The target here is phosphomevalonate kinase from hard ticks (Ixodidae), an enzyme of the mevalonate pathway, and the binder is a 93-residue helical minibinder. Every structure and every outcome below was computed, not measured, so real binding could differ from what the models predict.

Target sequence: MAQNPKVILVFSGKRKSGKDYITETLRKRIGDDKCTILRLSEPIKEAYAKEHNLDYKRLLDSSDYKELYRAKMVAWGEERRNEDLSFFCRLAVRKSGRPEFPVWMVSDARRESDVEYFRETFACPTLTVRVRARQGTRRDRGWVHTPGIDDATTECGLDHMDNWDFVINNDDDDNLESQVEPILRAVHEHCS
Starting binder sequence: MSEEITDSQMYAIMRHVRSLAGPDDDFDDVYDRFRRNFEASDDIADKVAALLDALDDMAEAAERRLRRSGSRRDEEILERVREIKADFLEAYF

Modelled complex:
């Protein structure tokens, strides 16, 4: 039987929008014992090491060992996504999707297929959260537009989506409480 | 989605990095070597390896430039090259 949390939150945001800060703020407000975080980008090193019988600890600890495999891991990850759009979503669920957590937080969706995987796979509601910040704010946080990176699918893949359940504007920290409160209420209603 | 890492994207990164210092023989030499290595194989892992190796070589060229000048501008160029490599890896890791 598939795991059934009470609610799944799926987060998306551009570089330097403050997405990780928002995700952590919500996790703390909901309760550490009620939330697990699924990072779609995190499992590639471990999965690659397992598939190729490599030493995972050395990939984390040794820059020389990691450099030997960086290009191959990038290519392998892209090949797996091309073959199966849900591959890394399923790995993140296997790693961190635990039934004792009623709330699952997917911190880094980049593609519509990421959002649709959770909507279609689990019986509970999937609620989408887009974290935005104006370019000026992102620049003040150190963002510099880089051709080949900021205009790539990994950054722009959700730009056309216009049906977010929640949008957080993270330009003014004074307004954050009022913007997270509706999300907290929705989580509470689904967990009750 | 059929969108994945592309040759055009990797060329855009390297053209941008080459331009950071303006005219520079070391940066131009690294770029030319990148292009030859990049076009030597159709395999995406080899192309990504050529990119990552070239970004390392650009950082070394930026370090040599900084040792000659000692300038804040050349410190910023070196930091930018290193940041671009990190940002590329973060996008695909």
């Amino acid at each position: 039987m598939a795991q059934n949390p009470k609610v799944i939150l799926v987060f998306s945001g551009k570089r330097k929008s403050g997405k990780d800060y928002i995700t952590e703020t919500l996790r703390k407000r909901i309760g550490d014992d009620k939330c697990t975080i699924l990072r779609l980008s995190e499992p590639i090193k471990e999965a690659y090491a397992k598939e190729h019988n490599l030493d995972y600890k050395r990939l984390l600890d040794s820059s020389d060992y990691k450099e030997l495999y960086r290009a191959k891991m990038v290519a392998w990850g892209e090949e797996r996504r091309n073959e199966d759009l849900s591959f890394f979503c399923r790995l993140a669920v296997r790693k961190s999707g635990r039934p004792e957590f009623p709330v699952w937080m997917v911190s880094d969706a980049r593609r519509e297929s990421d959002v649709e995987y959770f909507r279609e796979t689990f019986a509970c509601p999937t609620l989408t959260v887009r974290v935005r910040a104006r370019q000026g704010t992102r620049r003040d946080r150190g963002w510099v537009h880089t051709p080949g990176i900021d205009d790539a699918t990994t950054e722009c893949g959700l730009d056309h989506m216009d049906n977010w359940d929640f949008v957080i504007n993270n330009d003014d920290d004074d307004n954050l409480e009022s913007q997270v409160e509706p999300i907290l209420r929705a989580v509470h209603e689904h967990c009750s | 989605m059929s969108e994945e890492i592309t040759d055009s994207q990797m060329y855009a990164i390297m053209r941008h990095v080459r331009s950071l210092a303006g005219p520079d023989d070391d940066f131009d030499d690294v770029y030319d070597r990148f292009r030859r290595n990049f076009e030597a194989s159709d395999d995406i892992a080899d192309k990504v390896a050529a990119l990552l190796d070239a970004l390392d070589d650009m950082a070394e060229a930026a370090e040599r430039r900084l040792r000659r000048s000692g300038s804040r501008r050349d410190e910023e160029i070196l930091e930018r090259v290193r940041e671009i490599k990190a940002d590329f890896l973060e996008a695909y890791f």

The starting design laid three of its helices against the target. On helix 1, the binder's Q9, A12, I13 and H16 met a target loop around P147, G148 and I149. On helix 3, I44, V48 and L52 formed a greasy strip against the target helix containing R70, A71, V74 and A75. Helix 4 was more polar: R80 hydrogen-bonded to T146, K85 paired with E67, and D87 paired with R15. At its end, Y92 lay against V74, E78 and T154, and the last residue, F93, covered I44, K45 and M73 of the target.

The first variant carried I84→L/F88→M, both on helix 4. I84 packed against the target's T146, while F88 only grazed I149. This variant ranked far lower than the starting design, which remained the parent. The model gave no reliable placement for it, so its new contacts can't be read. Both changes swapped one hydrophobic residue for another, so a difference in side-chain shape may matter here, but the pair can't be separated.

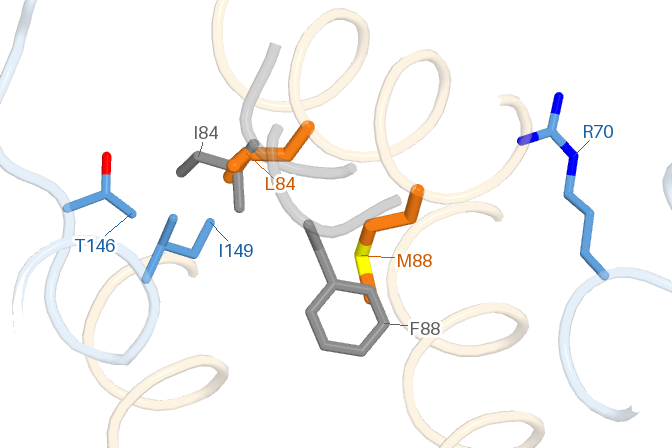
I84→L/F88→M laid onto the earlier pose, with the old side chains in gray, the new ones in orange and target residues R70, T146 and I149 in blue. Throughout, dashed lines are the polar contacts of just the one model drawn; the text follows the consensus of the predictions, so the two can differ.

The next variant combined E3→T/F93→L. E3, on helix 1, had slight contact with R111 and T153; F93, at the chain's end, packed on I44, K45 and M73. The variant was predicted to bind far better and became the parent. T3 now packed on E78, and L93 sat on M73 and V74. Nearby, the backbones of E4 and I5 gained hydrogen bonds to E78, and A91 packed on T154. Removing a negative charge near the acidic E78 may have helped, though the gain belongs to the pair.

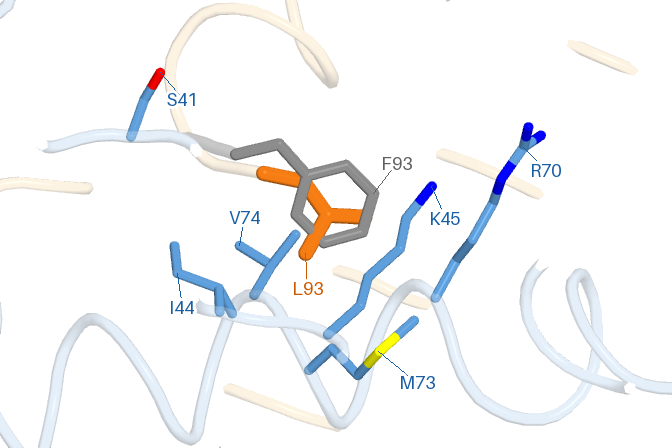
F93→L at the end of the binder, near target residues S41, I44, K45, R70, M73 and V74.

Then came D56→N/A91→Q. D56, on helix 3, sat close to the target's E67, two negative charges side by side. A91, on helix 4, made a backbone hydrogen bond to R110 and packed on T154. The predicted effect was strongly negative, and the parent stayed. N56 removed the charge clash and Q91 gained a hydrogen bond to T154, although Y92 lost its own packing there. That one loss hardly accounts for so large a drop.

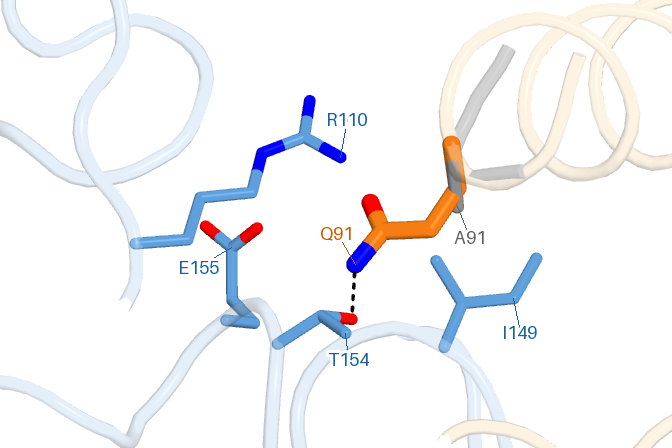
A91→Q on helix 4, near target residues R110, I149, T154 and E155.

S2→G/A91→Q followed. S2, in the loop before helix 1, brushed N82, and A91 had the contacts just described. Predicted affinity decreased sharply, so this variant was dropped. G2 touched nothing steadily, while Q91 kept both of alanine's contacts and added a hydrogen bond to T154. Glycine's extra flexibility might have loosened the chain's start, but the contacts alone don't explain the result.

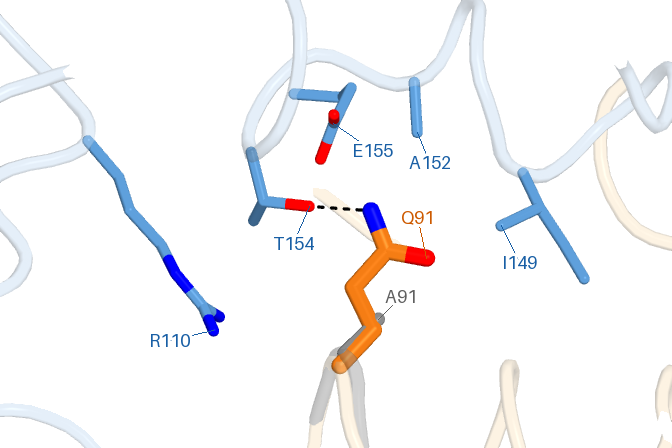
A91→Q beside target residues R110, I149, A152, T154 and E155, from the variant that also carried S2→G.

The variant after that was A49→Y/A91→Q. A49 is a small residue on helix 3, barely in touch with the target's A71. The pair was predicted to be highly deleterious, and the parent was kept. No dependable pose came back, so neither new side chain can be placed. The likeliest inference is size: tyrosine is far bulkier than alanine, and helix 3 ran close to the target.

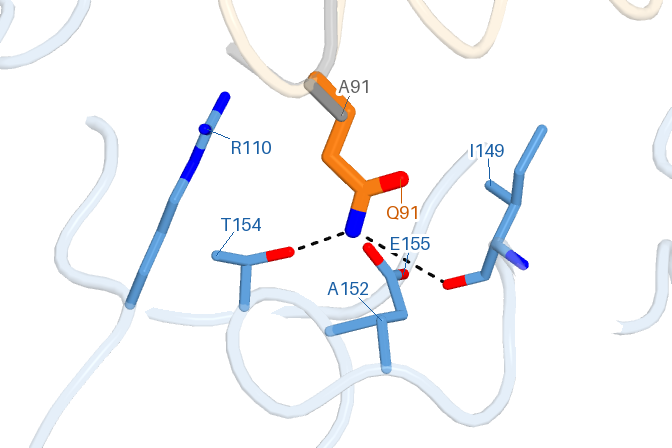
A91→Q beside target residues R110, I149, A152, T154 and E155, from the variant that also carried A49→Y.

D87→N/A91→Q changed two positions on helix 4. D87 held a salt bridge with the target's R15. The variant ranked far below the parent and was set aside, again without a trustworthy pose. Asparagine has no charge, so it can't form that salt bridge, which is a plausible reason for at least part of the drop.

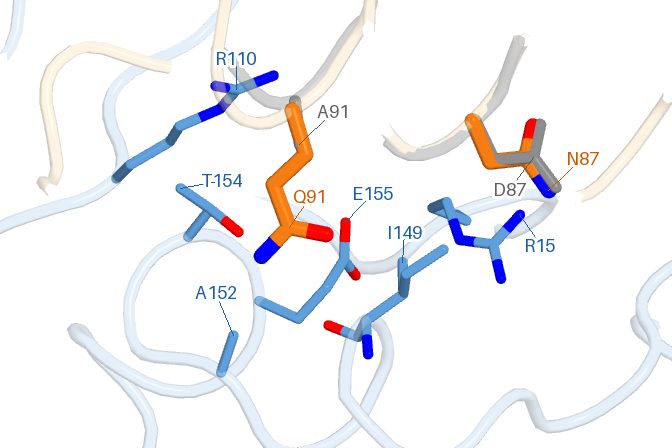
D87→N/A91→Q laid onto the earlier pose, near target residues R15, R110, I149, A152, T154 and E155.

I5→P/A91→F touched both ends of the binder. I5, on helix 1, packed on E78 and hydrogen-bonded to it through its backbone; A91 still made its contacts with R110 and T154. The variant was predicted to bind much worse, and the parent held. The pose was too uncertain to interpret. Proline restricts the backbone and often disturbs helices, which may have contributed, as may the bulk of phenylalanine.

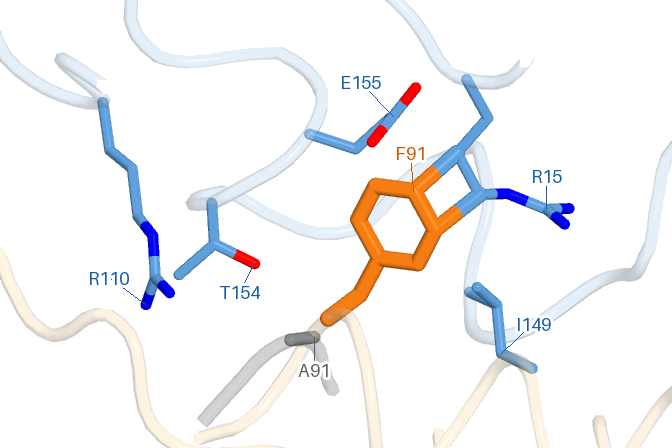
A91→F on helix 4, near target residues R15, R110, I149, T154 and E155.

T6→M/A91→Q was another such pairing. T6, on helix 1, had no steady contact with the target, and A91 was as before. This variant was predicted to be clearly beneficial and became the parent. M6 packed on E78, taking over from I5, while E4 and I5 lost their backbone hydrogen bonds to that residue. Q91 packed on I149 and T154, and its side chain hydrogen-bonded to T154 and to the backbone of I149. D87 also came to rest on I149. A long side chain at each position probably reached more of the target, but the credit is shared.

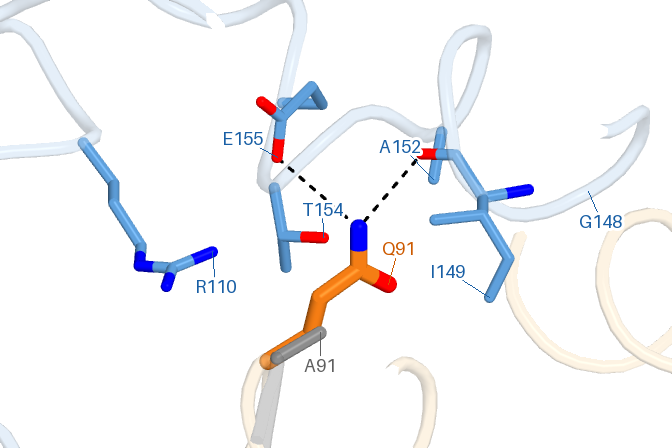
A91→Q near target residues R110, G148, I149, A152, T154 and E155, from the variant that also carried T6→M.

V48→A/A49→Y altered neighbors on helix 3. V48 packed on A71 and V74, and A49 just met A71. The variant ranked far lower, leaving the parent in place. A48 kept A71 but lost V74, while Y49 packed on A71. Elsewhere, M1 lost a backbone hydrogen bond to N82, and D43 came near E79, like charge facing like. Less hydrophobic cover over V74 is a reasonable part of the explanation.

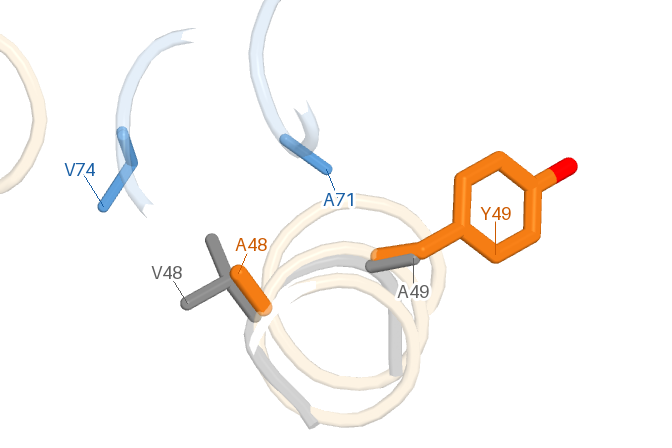
V48→A/A49→Y on helix 3, near target residues A71 and V74.

I77→V/A86→E sat on helix 4, and neither original residue had a steady contact with the target. The predicted effect was plainly positive, so this variant became the parent. V77 still touched nothing. E86 formed a salt bridge with R70, though it also lay near the negatively charged E67. The new salt bridge is the likely source of the gain, with any contribution from V77 left open.

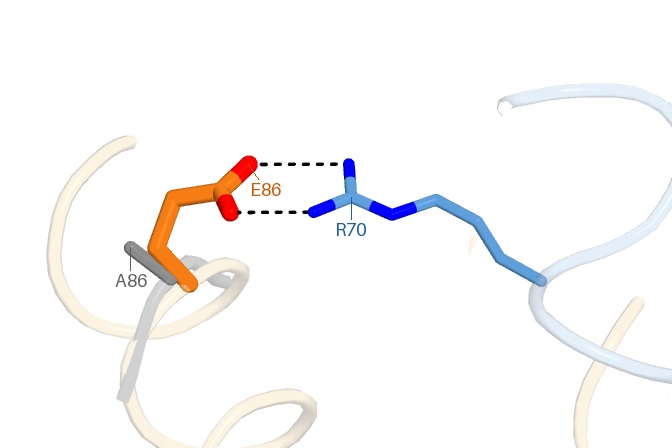
A86→E on helix 4, near target residue R70.

A49→N/F88→S came next. A49 still had its faint contact with A71, and F88 its faint contact with I149. Predicted affinity dropped by a wide margin, and the parent was retained. N49 actually gained contacts, packing on A71 and V74 and hydrogen-bonding to the backbone of A71, but L52 lost its packing on A71. S88 only skimmed I149. Trading a large hydrophobic residue for small, polar serine may have hurt, possibly within the binder itself.

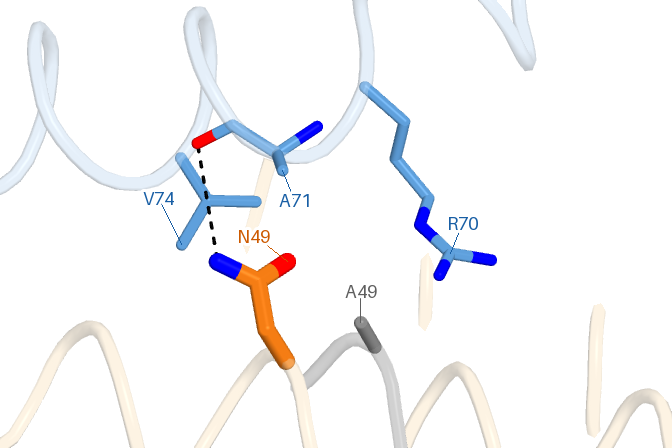
A49→N on helix 3, near target residues R70, A71 and V74.

In Q9→N/Y92→N, both changes put asparagine at contact positions. Q9 hydrogen-bonded to the backbone of G148 and packed on G148 and A152; Y92 covered V74, E78 and T154. The variant was predicted to be strongly deleterious, and the parent didn't change. N9 kept only its packing on G148, and N92 only V74. The salt bridge between E86 and R70 vanished too. Asparagine is shorter than glutamine and much smaller than tyrosine, which fits the lost contacts.

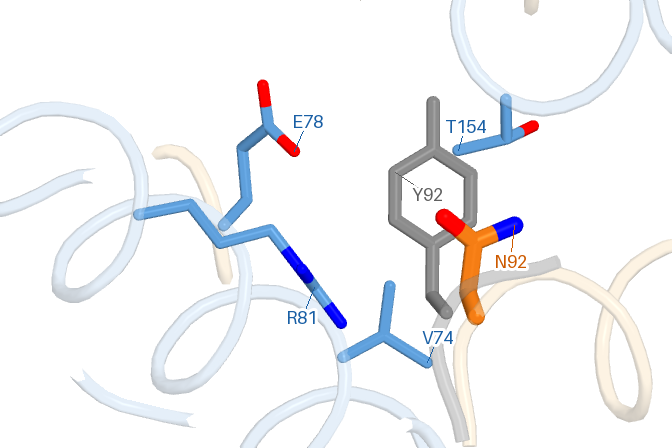
Y92→N at the end of helix 4, near target residues V74, E78, R81 and T154.

L89→Q/Q91→F exchanged the character of two nearby positions on helix 4. L89 packed on R70, and Q91 made the contacts with I149 and T154 described earlier. This one was predicted to bind far worse, and the parent remained. Its pose was unreliable. Phenylalanine can't make the side-chain hydrogen bonds that glutamine made, a plausible cost, though L89→Q may have added its own.

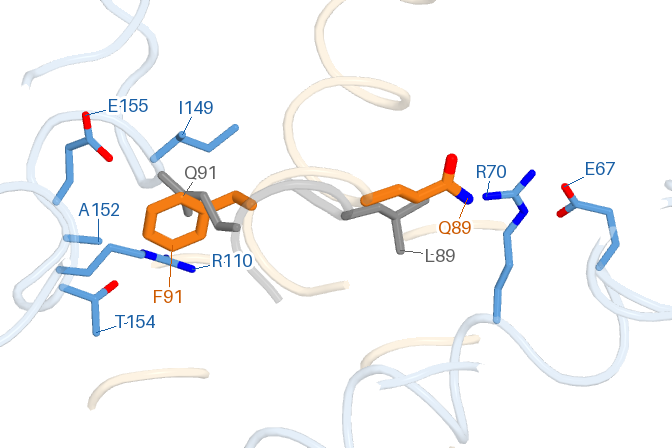
L89→Q/Q91→F on helix 4, near target residues E67, R70, R110, I149, A152, T154 and E155.

I44→H/R80→M followed. I44, on helix 3, packed on A75; R80, on helix 4, packed on V144 and hydrogen-bonded to T146. The outcome was a steep fall in rank, and the parent stood. H44 still packed on A75, but M80 had no steady contact at all. Methionine can't replace arginine's hydrogen bond, so that loss is the clearest candidate.

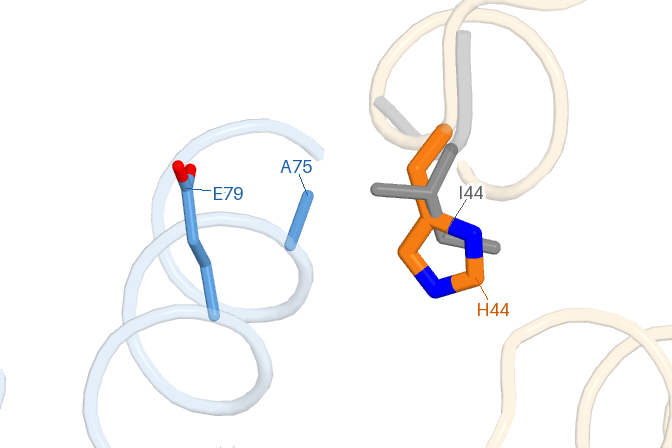
I44→H on helix 3, near target residues A75 and E79.

A45→L/A49→D returned to helix 3, where both alanines only lightly met the target, A45 at A71 and A75, A49 at A71. The predicted effect was heavily negative, and the parent carried on. L45 packed on A71, K72 and A75, more than alanine had managed, while D49 did little. The listed contacts don't explain the fall; a charge placed beside a largely hydrophobic patch is one possibility.

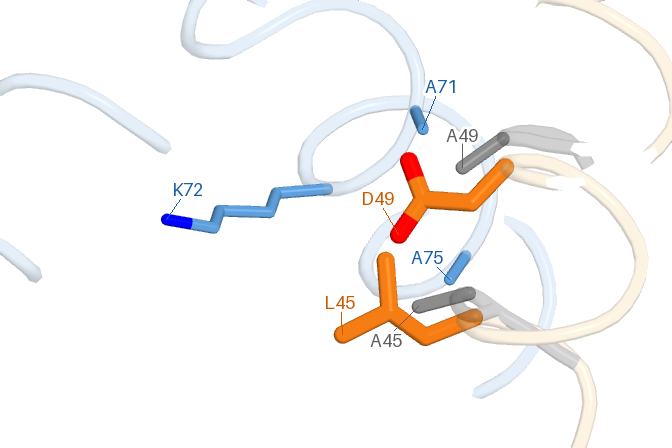
A45→L/A49→D on helix 3, near target residues A71, K72 and A75.

The last variant was I13→R/E90→D. I13, on helix 1, packed on G148 and I149, and E90 made slight contact with R110. It ranked far below the parent and wasn't carried forward. R13 kept that packing and hydrogen-bonded to the backbone of G148, but Q9 lost its own hydrogen bond there and Y92 came off T154. The new arginine may have displaced Q9's contact; D90 hardly differed from E90 at the interface.

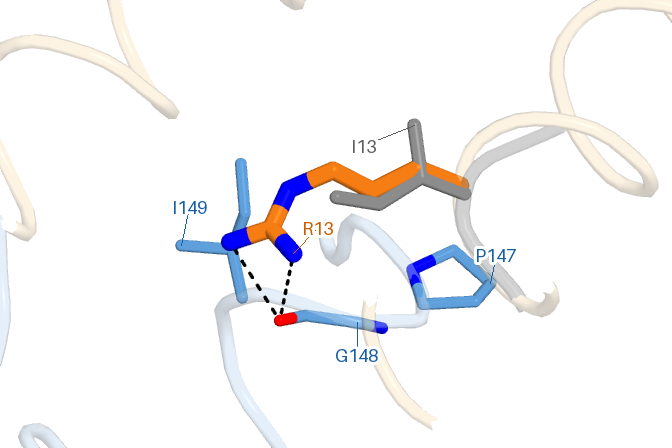
I13→R on helix 1, near target residues P147, G148 and I149.

The best design was therefore the one carrying E3→T, F93→L, T6→M, A91→Q, I77→V and A86→E, and it ranked far higher than the starting design.

Final binder sequence: MSTEIMDSQMYAIMRHVRSLAGPDDDFDDVYDRFRRNFEASDDIADKVAALLDALDDMAEAAERRLRRSGSRRDEEVLERVREIKEDFLEQYL

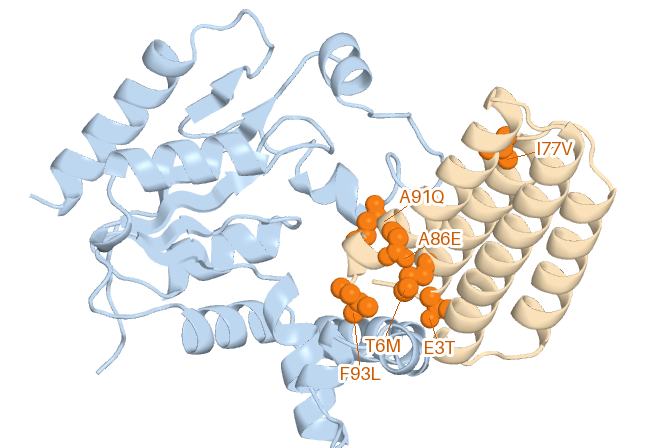
The whole final complex, with the target in pale blue, the binder in pale orange and the side chains that differ from the start as orange spheres.

What does this target seem to want? The predictions favor an aliphatic strip on helix 3, with I44, V48 and L52 lying along R70, A71, V74 and A75, and L93 extending the cover to M73. Position 49, in the middle, is best left as small alanine: tyrosine, asparagine and aspartate all appeared in variants that ranked far lower, though always with a second change.

Around that strip, they favor charges matched to the target's: K85 for E67, E86 for R70 and D87 for R15. R80 should keep its reach to T146. Against the 148–154 stretch, polar side chains long enough to hydrogen-bond look useful, namely Q9 and Q91, alongside hydrophobic I13 and broad, aromatic Y92. Glutamine at 91 deserves some caution, since it succeeded beside T6→M but also sat in several variants that fell; phenylalanine there appeared only in variants that fell. Near E78, M6 seems a better neighbor than added negative charge.

The predictions advise against shortening Q9 or Y92, trimming V48, or putting proline into helix 1, with the reservation that each was tested only in company. They also show that an added contact is no guarantee: N49, L45 and R13 all gained some, in variants that ranked far lower.